A tyrosine on one helix of the target lies where the two chains of an antibody meet, touched by a phenylalanine from one and a valine from the other, in a surface otherwise crowded with charges. The target is a J domain-containing protein from Candidatus Altarchaeota, possibly just one domain of it. All structures and binding effects here are model predictions, so experiments might tell a different story.

Target sequence: MESDNFEQIDKARKSLNLGETATLKEIKEAYRELVKRYHPDRYKGRKKKEFEERMKEINKAYKLIMEYCENYRYSFTKKGVEDFYSKYMKGFQEDWMWGPGKENKEIKKDDYRGI

Starting antibody Fv: VH: EVQLVESGGGLIQPGGSLRLSCVVSGFKVSDYAMSWIRQAPGKGLEWVSVIDGADFIDYADSVKGRFTISRDSSQNTLYLQMNSLRAEDTAVYYCARTYRGLDAWGQGTLVTVSS VL: DIQMTQSPSPLSASVGDRVTITCQASQDIEDDLNWYQQKPGKAPKLLIHDATTLQAGVPSRFSGSGSGTDFTFTISSLQPEDIATYYCQQSSDVALTFGGGTKVEIK

Computed backbone of the complex, before any changes:
Amino acid sequence: MESDNFEQIDKARKSLNLGETATLKEIKEAYRELVKRYHPDRYKGRKKKEFEERMKEINKAYKLIMEYCENYRYSFTKKGVEDFYSKYMKGFQEDWMWGPGKENKEIKKDDYRGI
Amino acid sequence: EVQLVESGGGLIQPGGSLRLSCVVSGFKVSDYAMSWIRQAPGKGLEWVSVIDGADFIDYADSVKGRFTISRDSSQNTLYLQMNSLRAEDTAVYYCARTYRGLDAWGQGTLVTVSS
Amino acid sequence: DIQMTQSPSPLSASVGDRVTITCQASQDIEDDLNWYQQKPGKAPKLLIHDATTLQAGVPSRFSGSGSGTDFTFTISSLQPEDIATYYCQQSSDVALTFGGGTKVEIK
Repeated sequence: MESDNFEQIDKARKSLNLGETATLKEIKEAYRELVKRYHPDRYKGRKKKEFEERMKEINKAYKLIMEYCENYRYSFTKKGVEDFYSKYMKGFQEDWMWGPGKENKEIKKDDYRGI
Repeated sequence: EVQLVESGGGLIQPGGSLRLSCVVSGFKVSDYAMSWIRQAPGKGLEWVSVIDGADFIDYADSVKGRFTISRDSSQNTLYLQMNSLRAEDTAVYYCARTYRGLDAWGQGTLVTVSS
Repeated sequence: DIQMTQSPSPLSASVGDRVTITCQASQDIEDDLNWYQQKPGKAPKLLIHDATTLQAGVPSRFSGSGSGTDFTFTISSLQPEDIATYYCQQSSDVALTFGGGTKVEIK
């Protein structure tokens, strides 16, 4: 259970095509997209079997990531809430009209995953 | 900043082989689904191959069996090995990252297959 | 494979005109449609993903609409820098397919 939890999470997020950070909304959207794309009922023969195997992997990865998220402790203190909105609104406000496509100098290492 | 730089294109005779490289920076090549897209002179865009974060691989029917996609995480590089080249493989080859669309592209490398 | 049919091609319009490009998928792809701009000698640039969502930094004169099989890309007021070829692309299937492109010219 505890052995190499990072390796398990790292494999799972890569399986869902997630960067090193993601919002819960982004995680759910990535999963929905992969389930649609790899749904085996859309294919026949060998491709159907390959996508069944990929789909099992997608589902296992999503379960693990969601368990990680469900056990995450969110802060409801004044400071915790203010700190969250300062970080969230800073990135969002700096890209107020159009976001990073205007100028990529707002993109930091943690933002490379399309946040 | 996110950058993708393709190399390895050139002039080759039919039946020949080339290996294209795409060196990425600003993100890990293993963290995202990566695709090769090609564009024949004066023509539209055609998807060639994908490798996703779980190393699932697929190819367009027109190149299956002749082209091999791979990546090397230690060099942060995506590859396309192209064998048994044909005149109809003549195109600019782009590497692209997939995150809610093909959100980052290289500038491309030209492959010309001519007698 | 899912076929993507784009129209018109080509398209001529004046600066300030409203430009509309349509894209039709051969089967229901829900909202799994992206739009790209490609200028001569350059790589394509993603403008819109999932039919309607603008990429960060894309001007608000660009918009997308539609779902299912019929999609529309609109430039509300054409600017000189918008001269390019525009492509739609479906991502509903692993095998991605693009429309044939619409070259937008000033005249």

Heavy- and light-chain residues carry the prefixes H: and L:, and target residues have none. Numbering runs sequentially along each chain. Every round modifies the template, meaning the best design so far, and is compared with it.

Round 1 combines H:Arg100→Gly with L:Glu30→Pro, and the predicted effect is negative. In the template, H:Arg100 in CDR-H3 forms a salt bridge with Glu29, while L:Glu30 in CDR-L1 rests against Lys36 and pairs with its charge. The variant cannot be placed reliably on the target. Lost side-chain contact or altered loop flexibility could be responsible, and neither substitution can be singled out. Both are dropped.

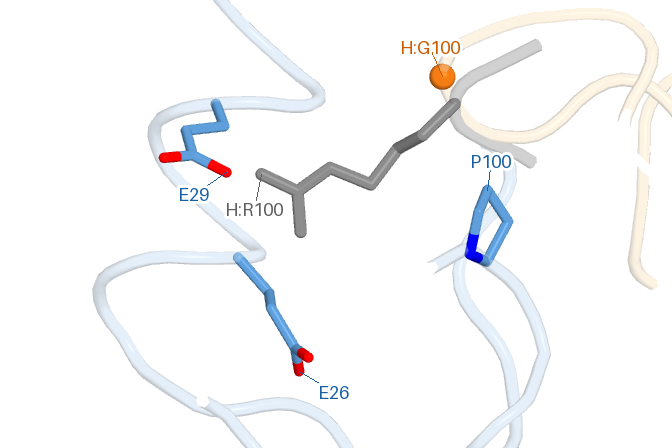
H:Arg100→Gly near Glu26, Glu29 and Pro100, with the old side chain gray, the new one orange and target residues blue. These views use one predicted model apiece and draw its polar contacts as dashes; the description keeps to bonds found in a majority of the models.

Round 2, H:Ala54→Glu in CDR-H2, is computed to be neutral. Alanine sits against Ser15, whereas the longer glutamate lies against Lys11 and Glu57 without forming a salt bridge. This looks like an even exchange of contacts, and the template stands.

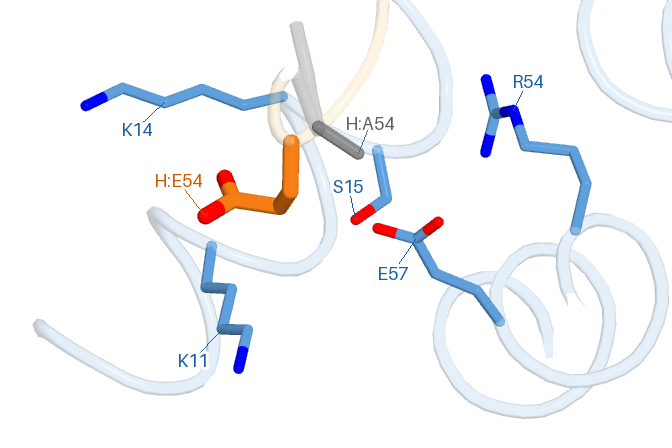
H:Ala54→Glu with Lys11, Lys14, Ser15, Arg54 and Glu57.

In round 3, L:Ala56→Gly leaves predicted binding about the same. This CDR-L2 alanine only grazes Trp98, and glycine has no lasting contact, so there is probably little to lose. H:Tyr32 also slips off Gly19. Alanine stays.

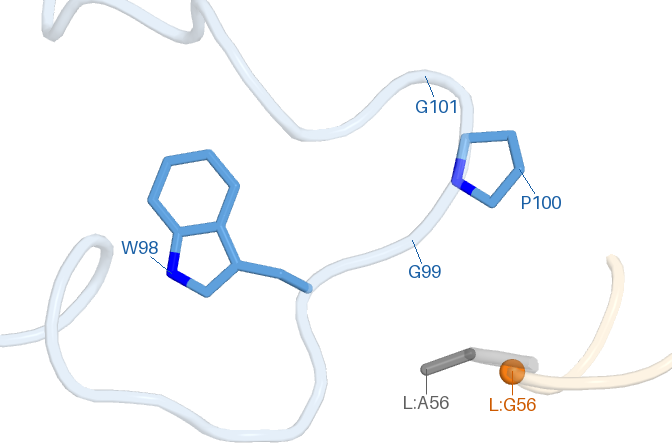
L:Ala56→Gly beside Trp98, Gly99, Pro100 and Gly101.

Round 4 makes H:Arg100→Phe, which is predicted to boost binding. The salt bridge to Glu29 gives way to a ring lying against Glu26, Glu29 and Glu33, and neighboring H:Tyr99 gains a hydrogen bond to Glu26. Arginine seems the natural partner for an acidic helix, but glutamates also have methylene groups that a ring can cover. That broader contact plausibly outweighs an exposed ion pair. This variant becomes the template.

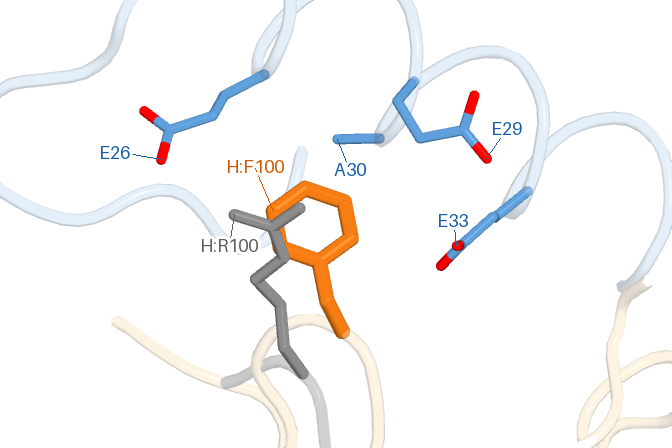
H:Arg100→Phe with Glu26, Glu29, Ala30 and Glu33.

Round 5 pairs H:Tyr99→Met with L:Ser91→Asp and is computed to be unfavorable. Methionine keeps neither the tyrosine's packing on Leu18 nor its hydrogen bond to Glu26. In CDR-L3, aspartate preserves the backbone hydrogen bond to Arg37 and adds a salt bridge with it, but also brings negative charge close to Glu33. The lost ring, the repulsion or both may explain the result. Neither substitution is kept.

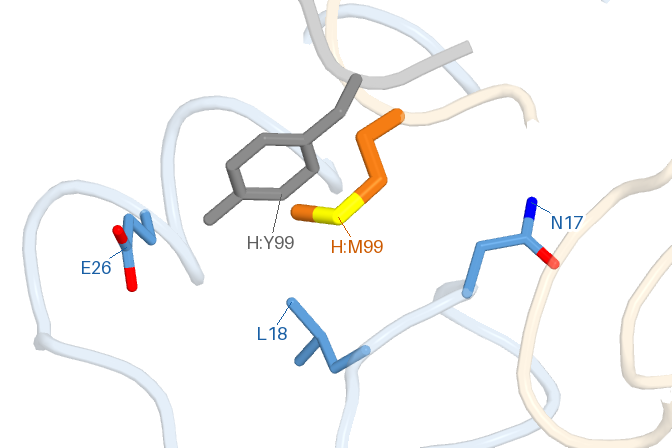
H:Tyr99→Met near Asn17, Leu18 and Glu26.

Round 6 tests H:Ser30→Arg in CDR-H1, with no appreciable predicted effect. Serine just brushes Lys14. Arginine packs against it but sets two positive charges side by side, so gain and cost may cancel. The template is unchanged.

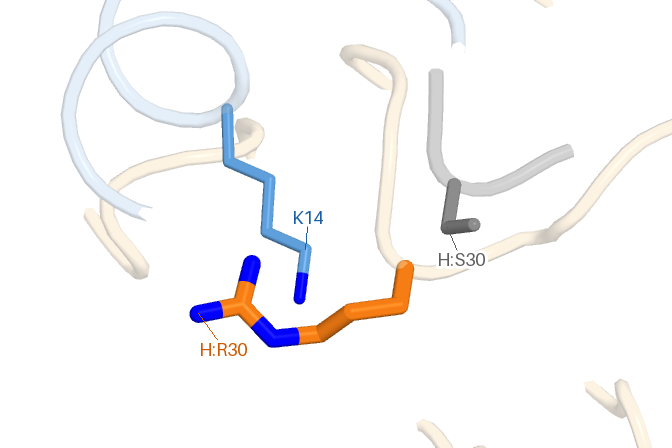
H:Ser30→Arg next to Lys14.

For round 7, H:Phe100→Trp with L:Val94→Tyr, the predicted effect is neutral. Tryptophan retains the three glutamate contacts and adds Ala30. Tyrosine in CDR-L3 keeps the valine's contacts with Arg37, Tyr38 and Phe51 and extends to Tyr43 and Lys47. Elsewhere, the hydrogen bonds from H:Tyr99 to Glu26 and H:Asp52 to Tyr38 disappear, backbone bonds to Asn17 rearrange, and H:Asp58 nears the like-charged Glu50. These shifts may offset the extra packing. The pair is set aside.

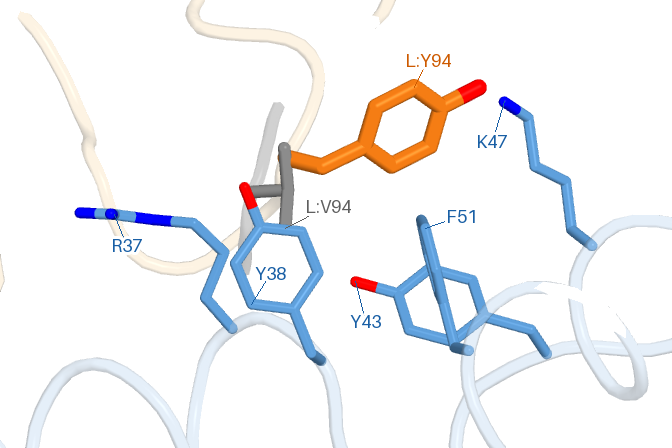
L:Val94→Tyr among Arg37, Tyr38, Tyr43, Lys47 and Phe51.

Round 8, L:Gln27→Tyr, is computed to make little difference. Both side chains merely skim Arg42, suggesting that this CDR-L1 position is too peripheral for a ring to help. Glutamine remains.

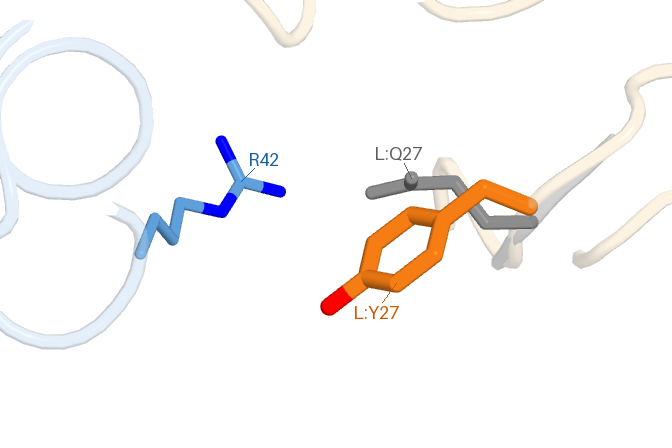
L:Gln27→Tyr near Arg42, with the old binder superimposed on the new pose.

Round 9 introduces L:Glu30→Asp, and predicted binding holds steady. Glutamate bridges to both Arg32 and Lys36 and packs along the lysine, while the shorter aspartate keeps only the Lys36 salt bridge. The extra reach apparently adds little. The template keeps glutamate.

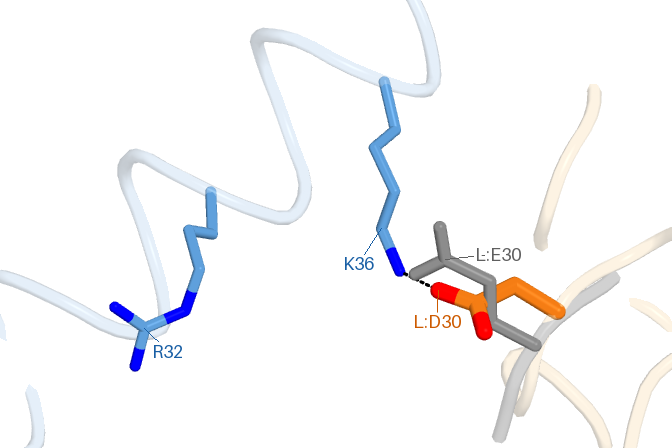
L:Glu30→Asp facing Arg32 and Lys36.

In round 10, H:Asp58→Ala and L:Asp32→Gly are together computed to be neutral. The CDR-H2 position loses its salt bridge to Lys47, and the CDR-L1 position loses those to Arg32 and Lys36. The bridge from L:Glu30 to Lys36 goes too. Relief of the repulsion between L:Asp32 and Glu33 may compensate, or these ion pairs may be worth little in water. Both aspartates stay.

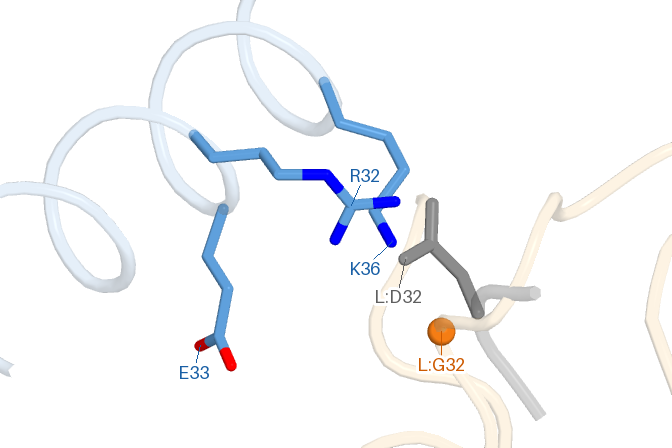
L:Asp32→Gly with Arg32, Glu33 and Lys36.

Round 11 joins H:Tyr32→Arg to H:Ala54→Pro and is predicted to diminish binding. The CDR-H1 tyrosine lies on Gly19 and the alanine on Ser15, but neither replacement holds a stable contact, and the antibody adopts a different pose. Arginine may be a poor stand-in for a flat ring, or proline may distort CDR-H2. The pair is discarded.

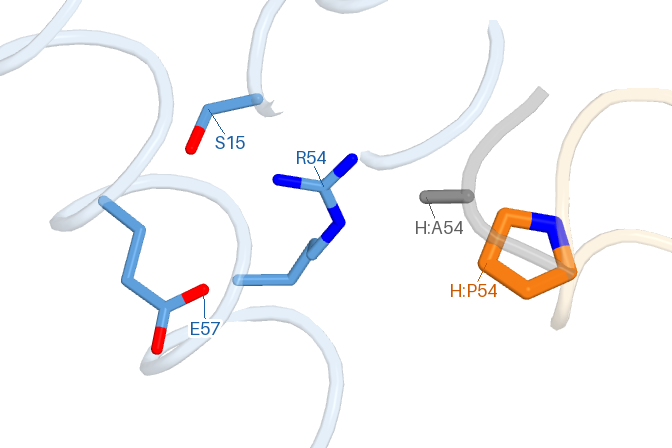
H:Ala54→Pro near Ser15, Arg54 and Glu57.

Round 12 makes L:Asp31→Phe, with essentially no predicted change. A CDR-L1 salt bridge to Arg32 is lost, and the ring finds nothing to settle on. The contacts do not explain why this costs nothing, though it echoes the tolerance seen at the neighboring acids. Aspartate is retained.

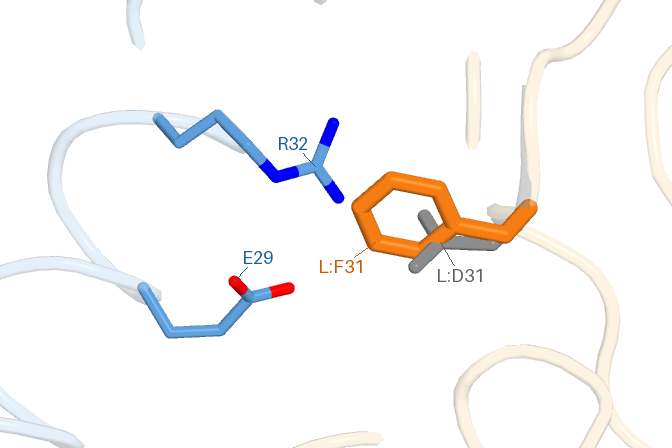
L:Asp31→Phe near Glu29 and Arg32, with the old binder overlaid on the new pose.

Round 13, H:Phe56→Met in CDR-H2, comes out level in the prediction. Methionine covers Tyr38, Phe51 and Arg54 as phenylalanine does, and also reaches Glu50. Nonpolar bulk seems sufficient here, aromatic or not. The template stands.

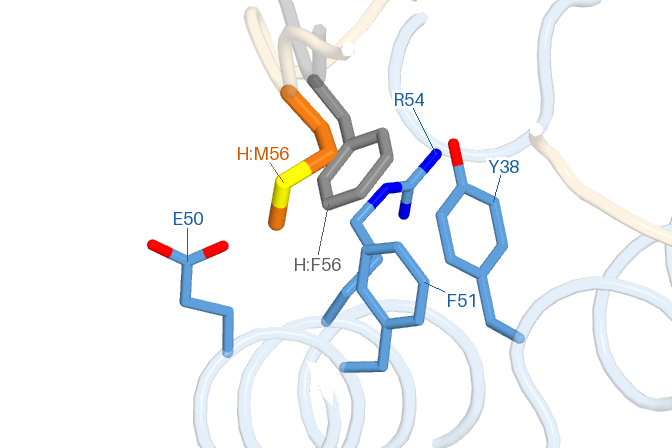
H:Phe56→Met against Tyr38, Glu50, Phe51 and Arg54.

With L:Ser91→Ala in round 14, the predicted effect is negligible. The hydrogen bond to Arg37 runs through the backbone and survives, so the serine hydroxyl appears dispensable. Serine stays, as nothing is gained.

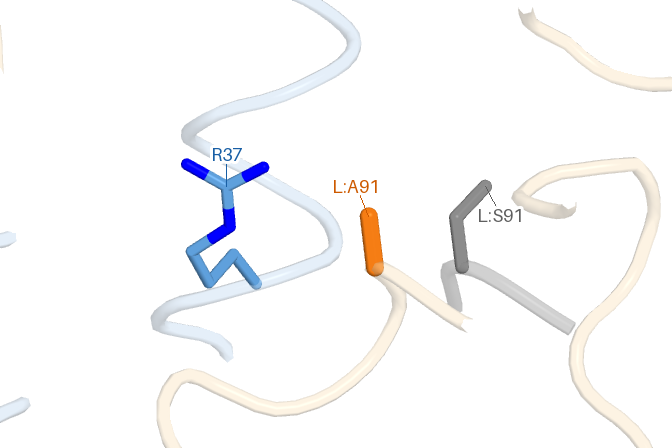
L:Ser91→Ala beside Arg37.

Round 15 tests L:Ser92→Tyr in CDR-L3, and the predicted effect is positive. The backbone hydrogen bond to Arg42 persists, and the new ring now packs against that arginine. Aromatic faces suit arginine's flat, charged end and its aliphatic stem, which likely explains the gain despite the loss of the hydrogen bond from H:Asp52 to Tyr38. The substitution enters the template.

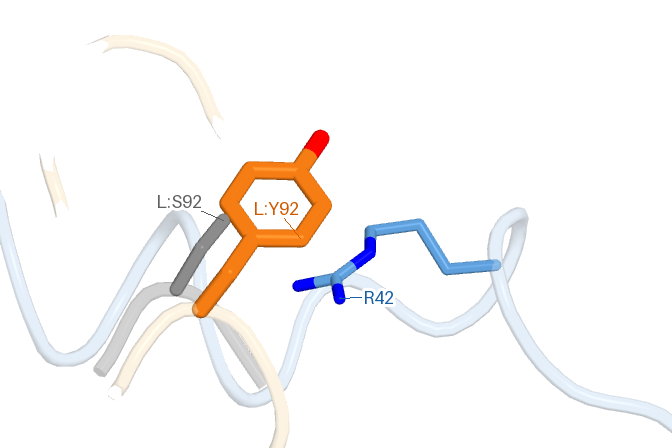
L:Ser92→Tyr with Arg42.

Round 16 combines H:Tyr32→Phe with L:Val94→Tyr and is computed to be favorable. Phenylalanine keeps the Gly19 contact and adds the nonpolar Leu18, while tyrosine again extends the valine's reach to Tyr43 and Lys47. In CDR-H2, H:Phe56 gains contact with Glu57 and H:Ile57 makes a backbone hydrogen bond to Arg54, although H:Asp52 loses its salt bridge to Arg54 and H:Asp58 approaches Glu50. Wider packing is a plausible cause. Neither substitution is tested alone, however, and L:Tyr94 is also part of the neutral pair in round 7, so the credit belongs to the combination. Both are carried forward.

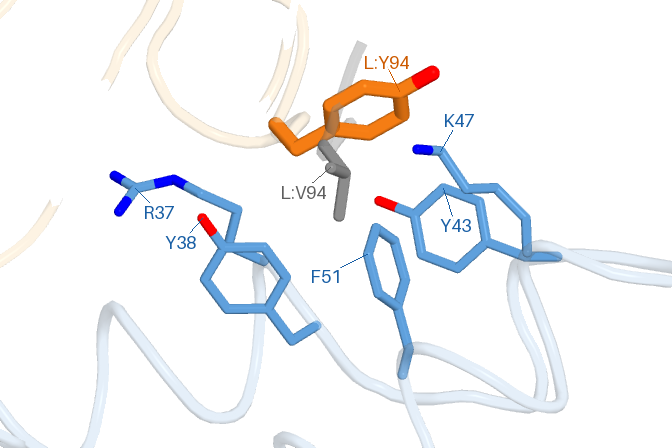
L:Val94→Tyr surrounded by Arg37, Tyr38, Tyr43, Lys47 and Phe51.

The round 16 design is the best overall, carrying H:Tyr32→Phe, H:Arg100→Phe, L:Ser92→Tyr and L:Val94→Tyr. It is predicted to bind far better than the starting antibody, with moderate confidence in the modelled interface.

Final antibody Fv: VH: EVQLVESGGGLIQPGGSLRLSCVVSGFKVSDFAMSWIRQAPGKGLEWVSVIDGADFIDYADSVKGRFTISRDSSQNTLYLQMNSLRAEDTAVYYCARTYFGLDAWGQGTLVTVSS VL: DIQMTQSPSPLSASVGDRVTITCQASQDIEDDLNWYQQKPGKAPKLLIHDATTLQAGVPSRFSGSGSGTDFTFTISSLQPEDIATYYCQQSYDYALTFGGGTKVEIK

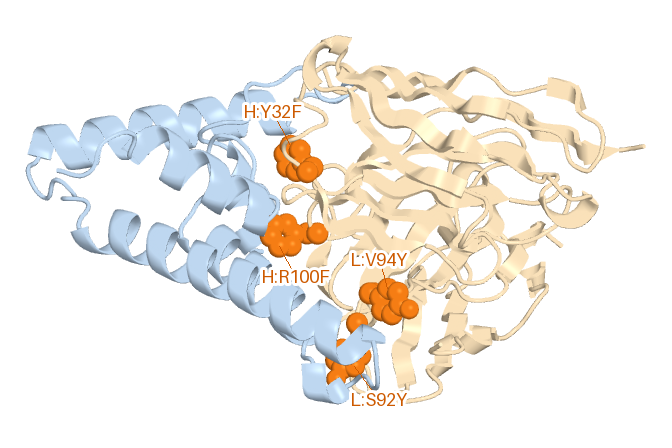
The whole final complex, with the target pale blue, the binder pale orange and side chains that differ from the start as orange spheres.

The predictions favor aromatic rings laid against this target's charged side chains and nonpolar patches. The clearest cases are phenylalanine at H:100, across Glu26, Glu29 and Glu33, and tyrosine at L:92, on Arg42. Phenylalanine at H:32 over Leu18 and Gly19 is favored together with tyrosine at L:94, which spans Arg37, Tyr38, Tyr43, Lys47 and Phe51. H:Tyr99 appears worth keeping for Leu18 and Glu26. H:56 accepts phenylalanine or methionine, and L:91 serine or alanine, since its backbone makes the bond to Arg37.

The CDR-L1 acids facing Arg32 and Lys36 complement the target's charge, but each proves replaceable in at least one variant. Rings bring no predicted benefit at L:27 or L:31, where they find little to cover. The combinations to avoid are glycine at H:100 with proline at L:30, methionine at H:99 with aspartate at L:91, and arginine at H:32 with proline at H:54. Each gives up established packing, though the predictions do not say which member of a pair does the harm.